# Swaps in a minibinder against a ParB/Sulfiredoxin domain-containing protein

The surface covered by the binder combined a hydrophobic loop, neighbouring strands and a helix rich in charged side chains. It belonged to a ParB/Sulfiredoxin domain-containing protein from a Gammaproteobacteria bacterium.

Target sequence, possibly one domain of the protein: MSSKLKLDAKFEPCPPEAGDELFPNGIFEFNISRLVAFIHTHPERFPLELLELTDIPNYGDAALDEAAIGSADSSRPILLAEIAPGRYNVIDGHHRIAKARREGISTLTCHRLRCPEHVPFLTSATAYEKYVEYWNTKVDAAGPDSGVAPRLAR

Starting binder, 69 residues: MQGFIEYWQKRFEEFREEAKKGKLDKKELKKLFDIVFAVRKTDKDPTEEDKKELMELDNKIIDLWYFGE

Binder helix 2 lay against the target's Ile27 and its helix around Lys130, while helix 3 ran past target Tyr134 and Phe28 to the strand residues Ile83 and Arg87. All structures and binding effects here were computed, and only experiments could confirm them.

Each variant was built on and compared with the incumbent, the best design at that point. Residues are the binder's unless assigned to the target.

## p.Arg40Tyr and p.Phe67Ala

Combining p.Arg40Tyr in helix 2 with p.Phe67Ala in helix 3 was predicted to be strongly deleterious. Arg40 had formed a salt bridge with target Glu133, and Phe67 had rested on target Ile83 and Arg87. The variant could not be placed reliably, so its contacts were unknown, but losing either the charge or the ring could have been costly.

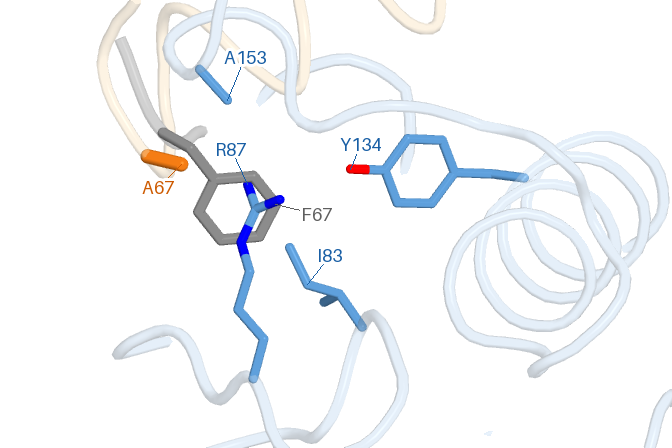
The p.Phe67Ala site, with the old side chain in gray, the new one in orange and target Ile83, Arg87, Tyr134 and Ala153 in blue. Throughout, dashed lines are the polar contacts of just the one model drawn; the text goes by what most predictions agree on, which may be fewer bonds.

## p.Asp58Phe and p.Asp63Phe

The helix 3 swaps p.Asp58Phe and p.Asp63Phe had a strongly deleterious predicted effect. Asp58 had no stable partner, whereas Asp63 had hydrogen-bonded to target Tyr134 and paired with target Lys138. Phenylalanine can make neither interaction, which may explain why no dependable binding geometry emerged.

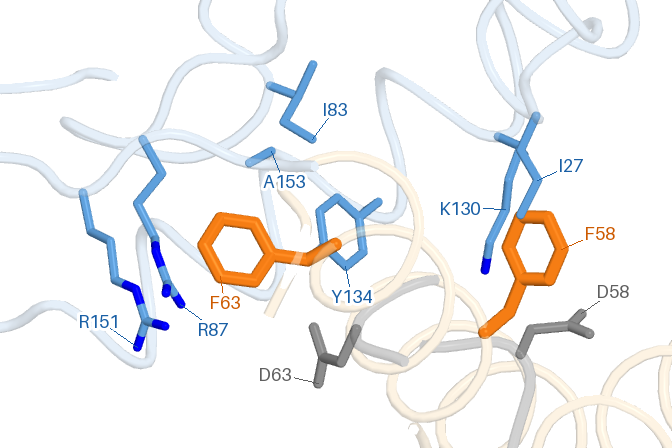
p.Asp63Phe and p.Asp58Phe laid onto the incumbent's pose, with target residues including Lys130 and Tyr134.

## p.Phe33Ser, p.Asp58Asn and p.Ile62Arg

A variant with p.Phe33Ser, p.Asp58Asn and p.Ile62Arg was predicted to be highly deleterious. In helix 2, Phe33 had lain against target Ile27 and Lys130; serine only grazed that isoleucine, and Lys30 lost its contact with it. Ile62 in helix 3 had touched target Ile27, Phe28 and Tyr134. Arginine kept the aromatic contacts, reached target Lys130 and paired with target Glu133, but also gave up the isoleucine. Asn58 remained unengaged. The new salt bridge apparently could not offset the lost hydrophobic cover.

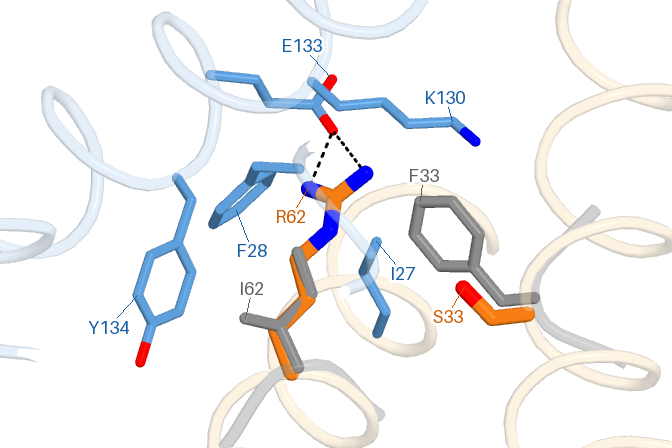
p.Ile62Arg and p.Phe33Ser with target Ile27, Phe28, Lys130, Glu133 and Tyr134.

## p.Phe33His, p.Asn59Ser and p.Ile62Asn

Together, p.Phe33His, p.Asn59Ser and p.Ile62Asn were predicted to be deleterious. His33 preserved the old ring's contacts and added a hydrogen bond to target Lys130. In helix 3, Asn59 had touched target Tyr134 and bonded to target Thr137, but serine scarcely reached either. Asn62 retained only target Tyr134, so a polar residue in this hydrophobic spot was a plausible cause, though it was not tested alone.

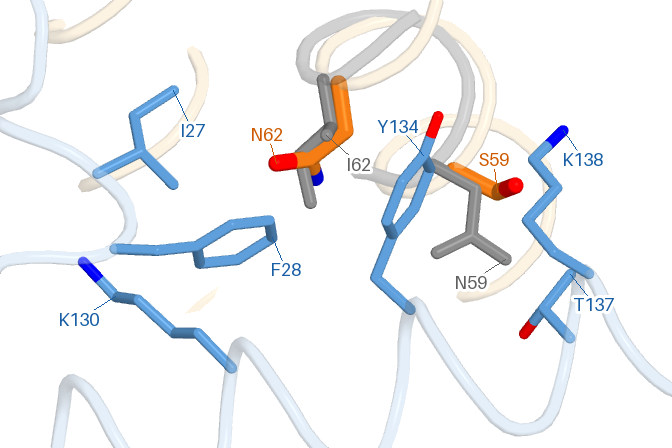
p.Ile62Asn and p.Asn59Ser with target residues including Ile27, Phe28, Tyr134 and Thr137.

## p.Phe37Tyr and p.Tyr66Met

The prediction for p.Phe37Tyr in helix 2 with p.Tyr66Met in helix 3 was strongly deleterious. Tyr66 had hydrogen-bonded to the backbone of target Ile27 and Phe28. Methionine, lacking a hydroxyl, lost those bonds and the contact with target Ile83, although it still met target Phe28 and Asn89. The binder shifted: Tyr37 kept none of Phe37's contacts with target Thr126, Glu129 and Lys130, and Phe33 left its partners. Losing the backbone anchor may have allowed the movement.

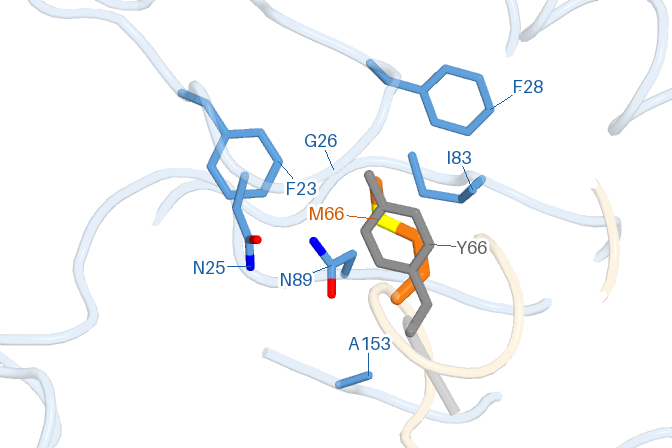
p.Tyr66Met with target residues including Phe28, Ile83 and Asn89.

## p.Trp65Tyr and p.Glu69Asp

Pairing p.Trp65Tyr in helix 3 with p.Glu69Asp at the C-terminus was predicted to be beneficial, and this variant became the incumbent. Like tryptophan, Tyr65 covered target Gly26 and Ile27, but it also hydrogen-bonded to the backbone of target Asn25. The shorter Asp69 only brushed target Arg87, with which Glu69 had formed a salt bridge. The new bond seemed the likelier source of the gain, but the swaps were not separated.

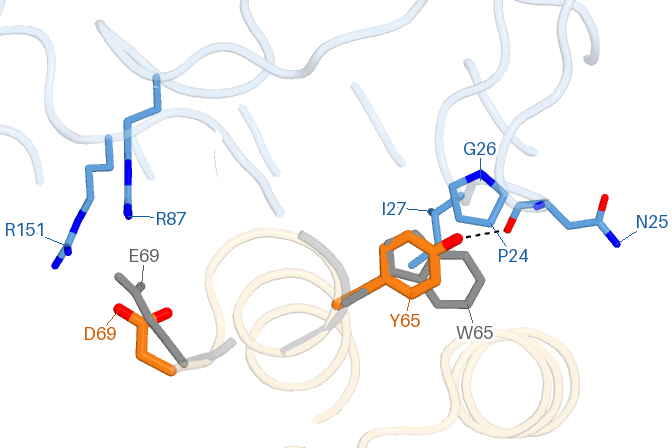
p.Trp65Tyr and p.Glu69Asp with target residues including Asn25, Gly26, Ile27 and Arg87.

## p.Asp63Thr, p.Tyr66Glu and p.Phe67Tyr

In helix 3, p.Asp63Thr, p.Tyr66Glu and p.Phe67Tyr were jointly predicted to be severely deleterious. Thr63 kept the bond to target Tyr134 but had no charge for target Lys138. Glu66 bonded to target Asn89 while giving up the loop backbone bonds and the contacts with target Ile27, Ile83 and Ala153. Tyr67 bonded to the backbone of target Ala84 and Arg87 but likewise left target Ile83. The added polar contacts were probably a poor exchange for nonpolar packing.

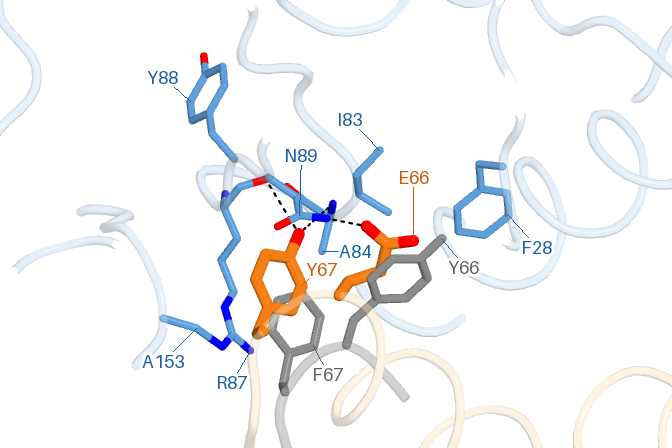
p.Phe67Tyr and p.Tyr66Glu with target residues including Ile83, Ala84, Arg87 and Asn89.

## p.Met55Arg and p.Phe67Met

A large deleterious effect was predicted for p.Met55Arg with p.Phe67Met, both in helix 3. Arg55 touched target Glu133 as methionine had, without forming a salt bridge. Met67 held target Arg87 but lost target Ile83 and Ala153, suggesting that a flexible chain filled this site less well than a ring. New contacts elsewhere with target Phe23 and Tyr59 did not rescue the variant.

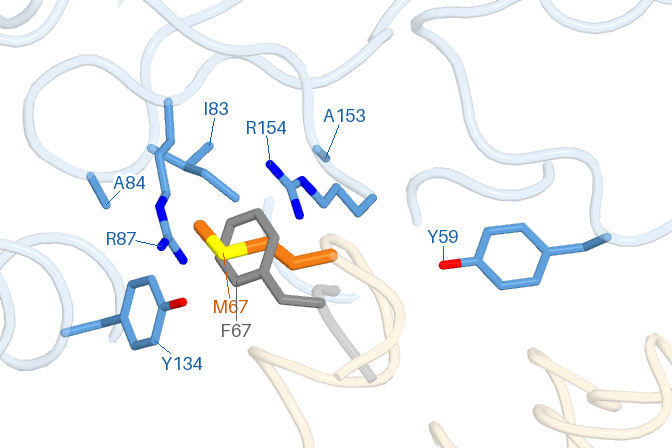
p.Phe67Met with target residues including Ile83, Arg87 and Ala153.

## p.Phe37Tyr and p.Asn59Asp

The swaps p.Phe37Tyr and p.Asn59Asp were predicted to be deleterious. Tyr37 touched target Thr126 and Lys130 just as phenylalanine had, so its contacts explained little. Asp59 formed a salt bridge with target Lys130 in place of asparagine's contacts with target Tyr134 and Thr137, possibly loosening helix 3 there.

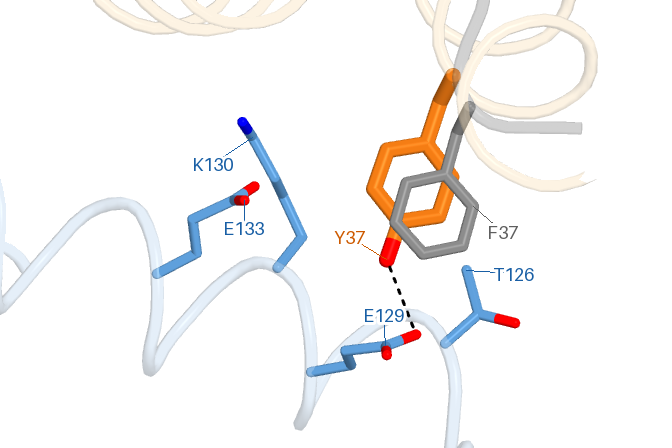
p.Phe37Tyr with target Thr126, Glu129, Lys130 and Glu133.

## p.Ile62Gln and p.Asp63Phe

Introducing p.Ile62Gln and p.Asp63Phe was predicted to be strongly deleterious. No trustworthy complex was obtained. Ile62 had sat against target Phe28 and Tyr134, and Asp63 had bonded to target Tyr134 and Lys138. The swaps reversed this pattern of a nonpolar residue beside a polar one, which presumably no longer matched the surface.

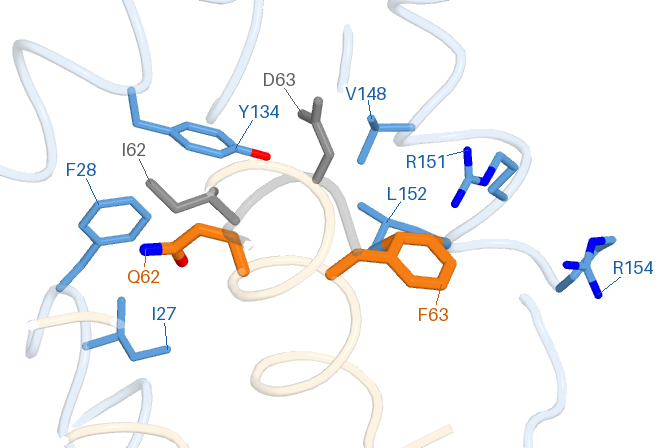
p.Ile62Gln and p.Asp63Phe with target residues including Ile27, Phe28 and Tyr134.

## p.Gln9Arg and p.Phe33His

The predicted effect of p.Gln9Arg with p.Phe33His was beneficial, and both entered the incumbent. Position 9, in helix 1, had no lasting target contact before or after. His33 stayed against target Ile27 and Lys130 and hydrogen-bonded to the lysine, as a ring bearing nitrogen can. Elsewhere, Lys41 gained a salt bridge with target Glu133 and Asn59 a bond to target Lys138, while a few other contacts lapsed. The earlier His33 variant may therefore have suffered from its accompanying swaps.

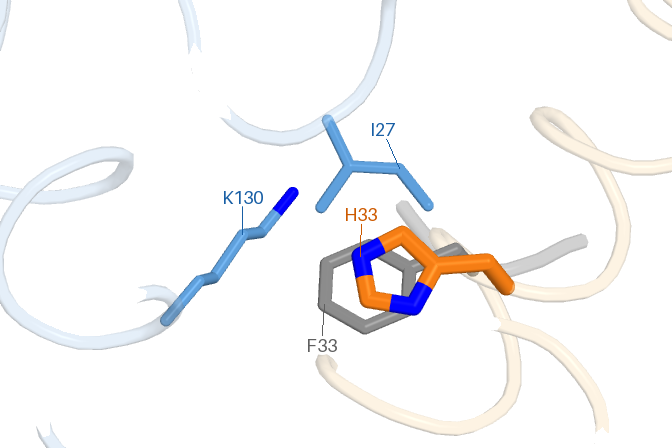
p.Phe33His with target Ile27 and Lys130.

## p.Met55Leu, p.Asn59Ser and p.Phe67Trp

The helix 3 swaps p.Met55Leu, p.Asn59Ser and p.Phe67Trp were predicted to be beneficial and were all carried forward. Trp67 kept target Ile83 and Arg87, reached target Leu152 and Ala153, and hydrogen-bonded to target Tyr134, consistent with its larger ring and NH group. Position 55 exchanged target Glu133 for Thr137. Ser59 lost asparagine's contact with target Tyr134 but bonded to both Thr137 and Lys138 of the target, which it had hardly reached in its earlier setting. Any of the three could have contributed.

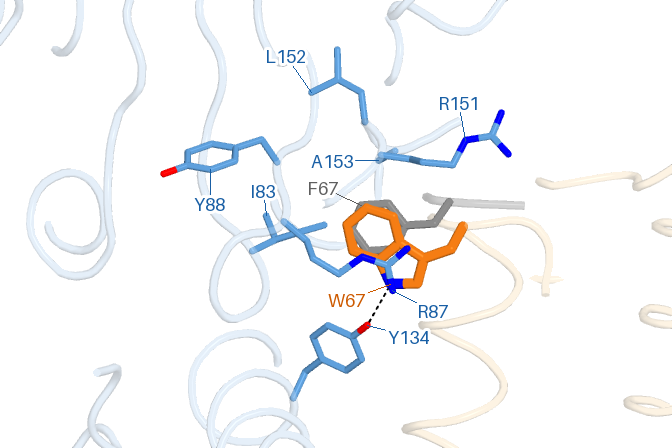
p.Phe67Trp with target residues including Ile83, Arg87, Tyr134, Leu152 and Ala153.

## p.Lys30His and p.Asp63Leu

With p.Lys30His in helix 2 and p.Asp63Leu in helix 3, the prediction was strongly deleterious. Lys30 had leaned on target Ile27, albeit near the like charge of target Lys130. The variant's placement was too uncertain to assign contacts, but leucine cannot reproduce Asp63's bonds to target Tyr134 and Lys138, a likely liability.

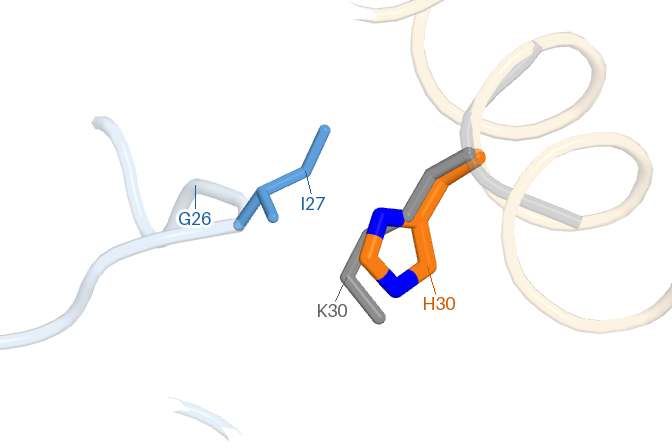
p.Lys30His laid onto the incumbent's pose, with target Gly26 and Ile27.

## p.Phe37Ile and p.Leu55Phe

The variant carrying p.Phe37Ile and p.Leu55Phe was predicted to be deleterious. Ile37 retained target Lys130 but lost target Glu129, and nearby His33 no longer held that lysine. Phe55 kept target Thr137 and added target Glu133. A branched side chain at position 37 may have seated helix 2 less well than a flat ring.

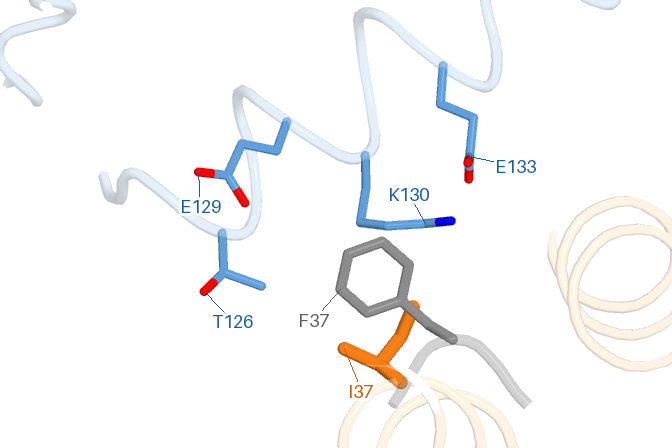
p.Phe37Ile with target Thr126, Glu129, Lys130 and Glu133.

## p.Lys26Trp, p.Phe37Asp and p.Lys41Tyr

Changing helix 2 by p.Lys26Trp, p.Phe37Asp and p.Lys41Tyr was predicted to be highly deleterious. Trp26 lay against target Arg154 instead of bonding to its backbone. Asp37 paired with target Lys130 but left target Glu129 and sat near the negative charge of target Glu133. Tyr41 lost lysine's salt bridges to both glutamates. A poorer charge match with this acidic patch was a reasonable explanation.

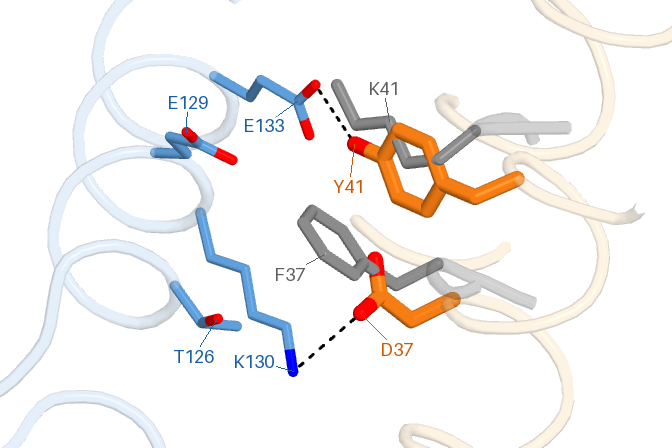
p.Phe37Asp and p.Lys41Tyr with target Thr126, Glu129, Lys130 and Glu133.

## p.Ile62Val, p.Tyr66Asn and p.Trp67Phe

The combination of p.Ile62Val, p.Tyr66Asn and p.Trp67Phe was predicted to be strongly deleterious. Val62 kept all of isoleucine's partners. Asn66 retained only target Ile83 from tyrosine's broad network, and Phe67 lost target Leu152, Ala153 and the bond to Tyr134. Shrinking the two aromatic residues probably mattered more than trimming position 62.

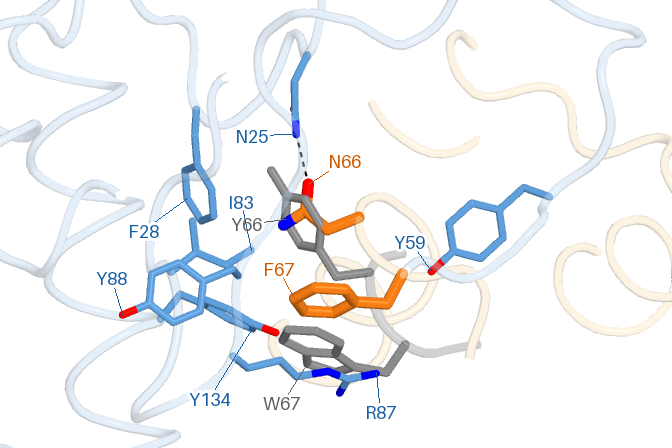
p.Trp67Phe and p.Tyr66Asn with target residues including Phe28, Ile83, Arg87 and Tyr134.

## The final design and what the target wanted

The best design was the incumbent established by p.Met55Leu, p.Asn59Ser and p.Phe67Trp, which also carried p.Gln9Arg, p.Phe33His, p.Trp65Tyr and p.Glu69Asp. Against the start, these swaps were together predicted to be strongly beneficial, and the interface was modelled with confidence.

Final sequence: MQGFIEYWRKRFEEFREEAKKGKLDKKELKKLHDIVFAVRKTDKDPTEEDKKELLELDSKIIDLYYWGD

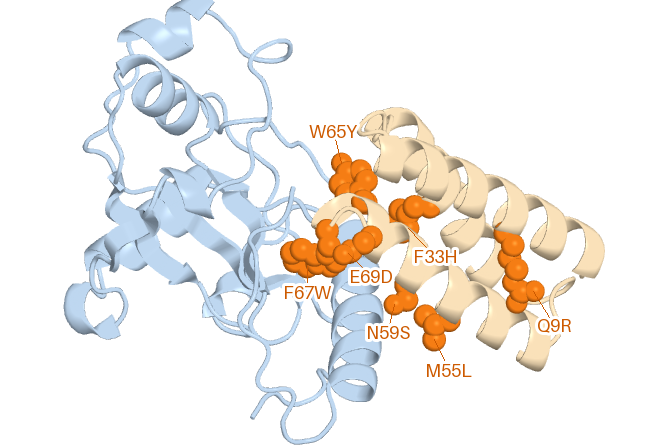
The whole final complex, with the target in pale blue, the binder in pale orange and side chains that differ from the start as orange spheres.

Because swaps always came in groups, preferences at single positions remained inferences. On helix 3, the predictions favored a hydrophobic residue at 62 against target Ile27, Phe28 and Tyr134, with aspartate at 63 to engage target Tyr134 and Lys138. They also favored an aromatic run: Tyr65 over the target loop, Tyr66 bonded to that loop's backbone, and Trp67 spanning target Ile83, Arg87 and Leu152. Leu55 and Ser59 fitted beside target Thr137.

On helix 2, the predictions favored histidine at 33 and phenylalanine at 37 around target Lys130, with positive side chains at 40 and 41 facing the target's Glu129 and Glu133 patch. They disfavored variants that put a polar residue at 62, replaced Asp63 or Tyr66, shrank position 67, or removed positive charge opposite those glutamates, even when new contacts appeared elsewhere.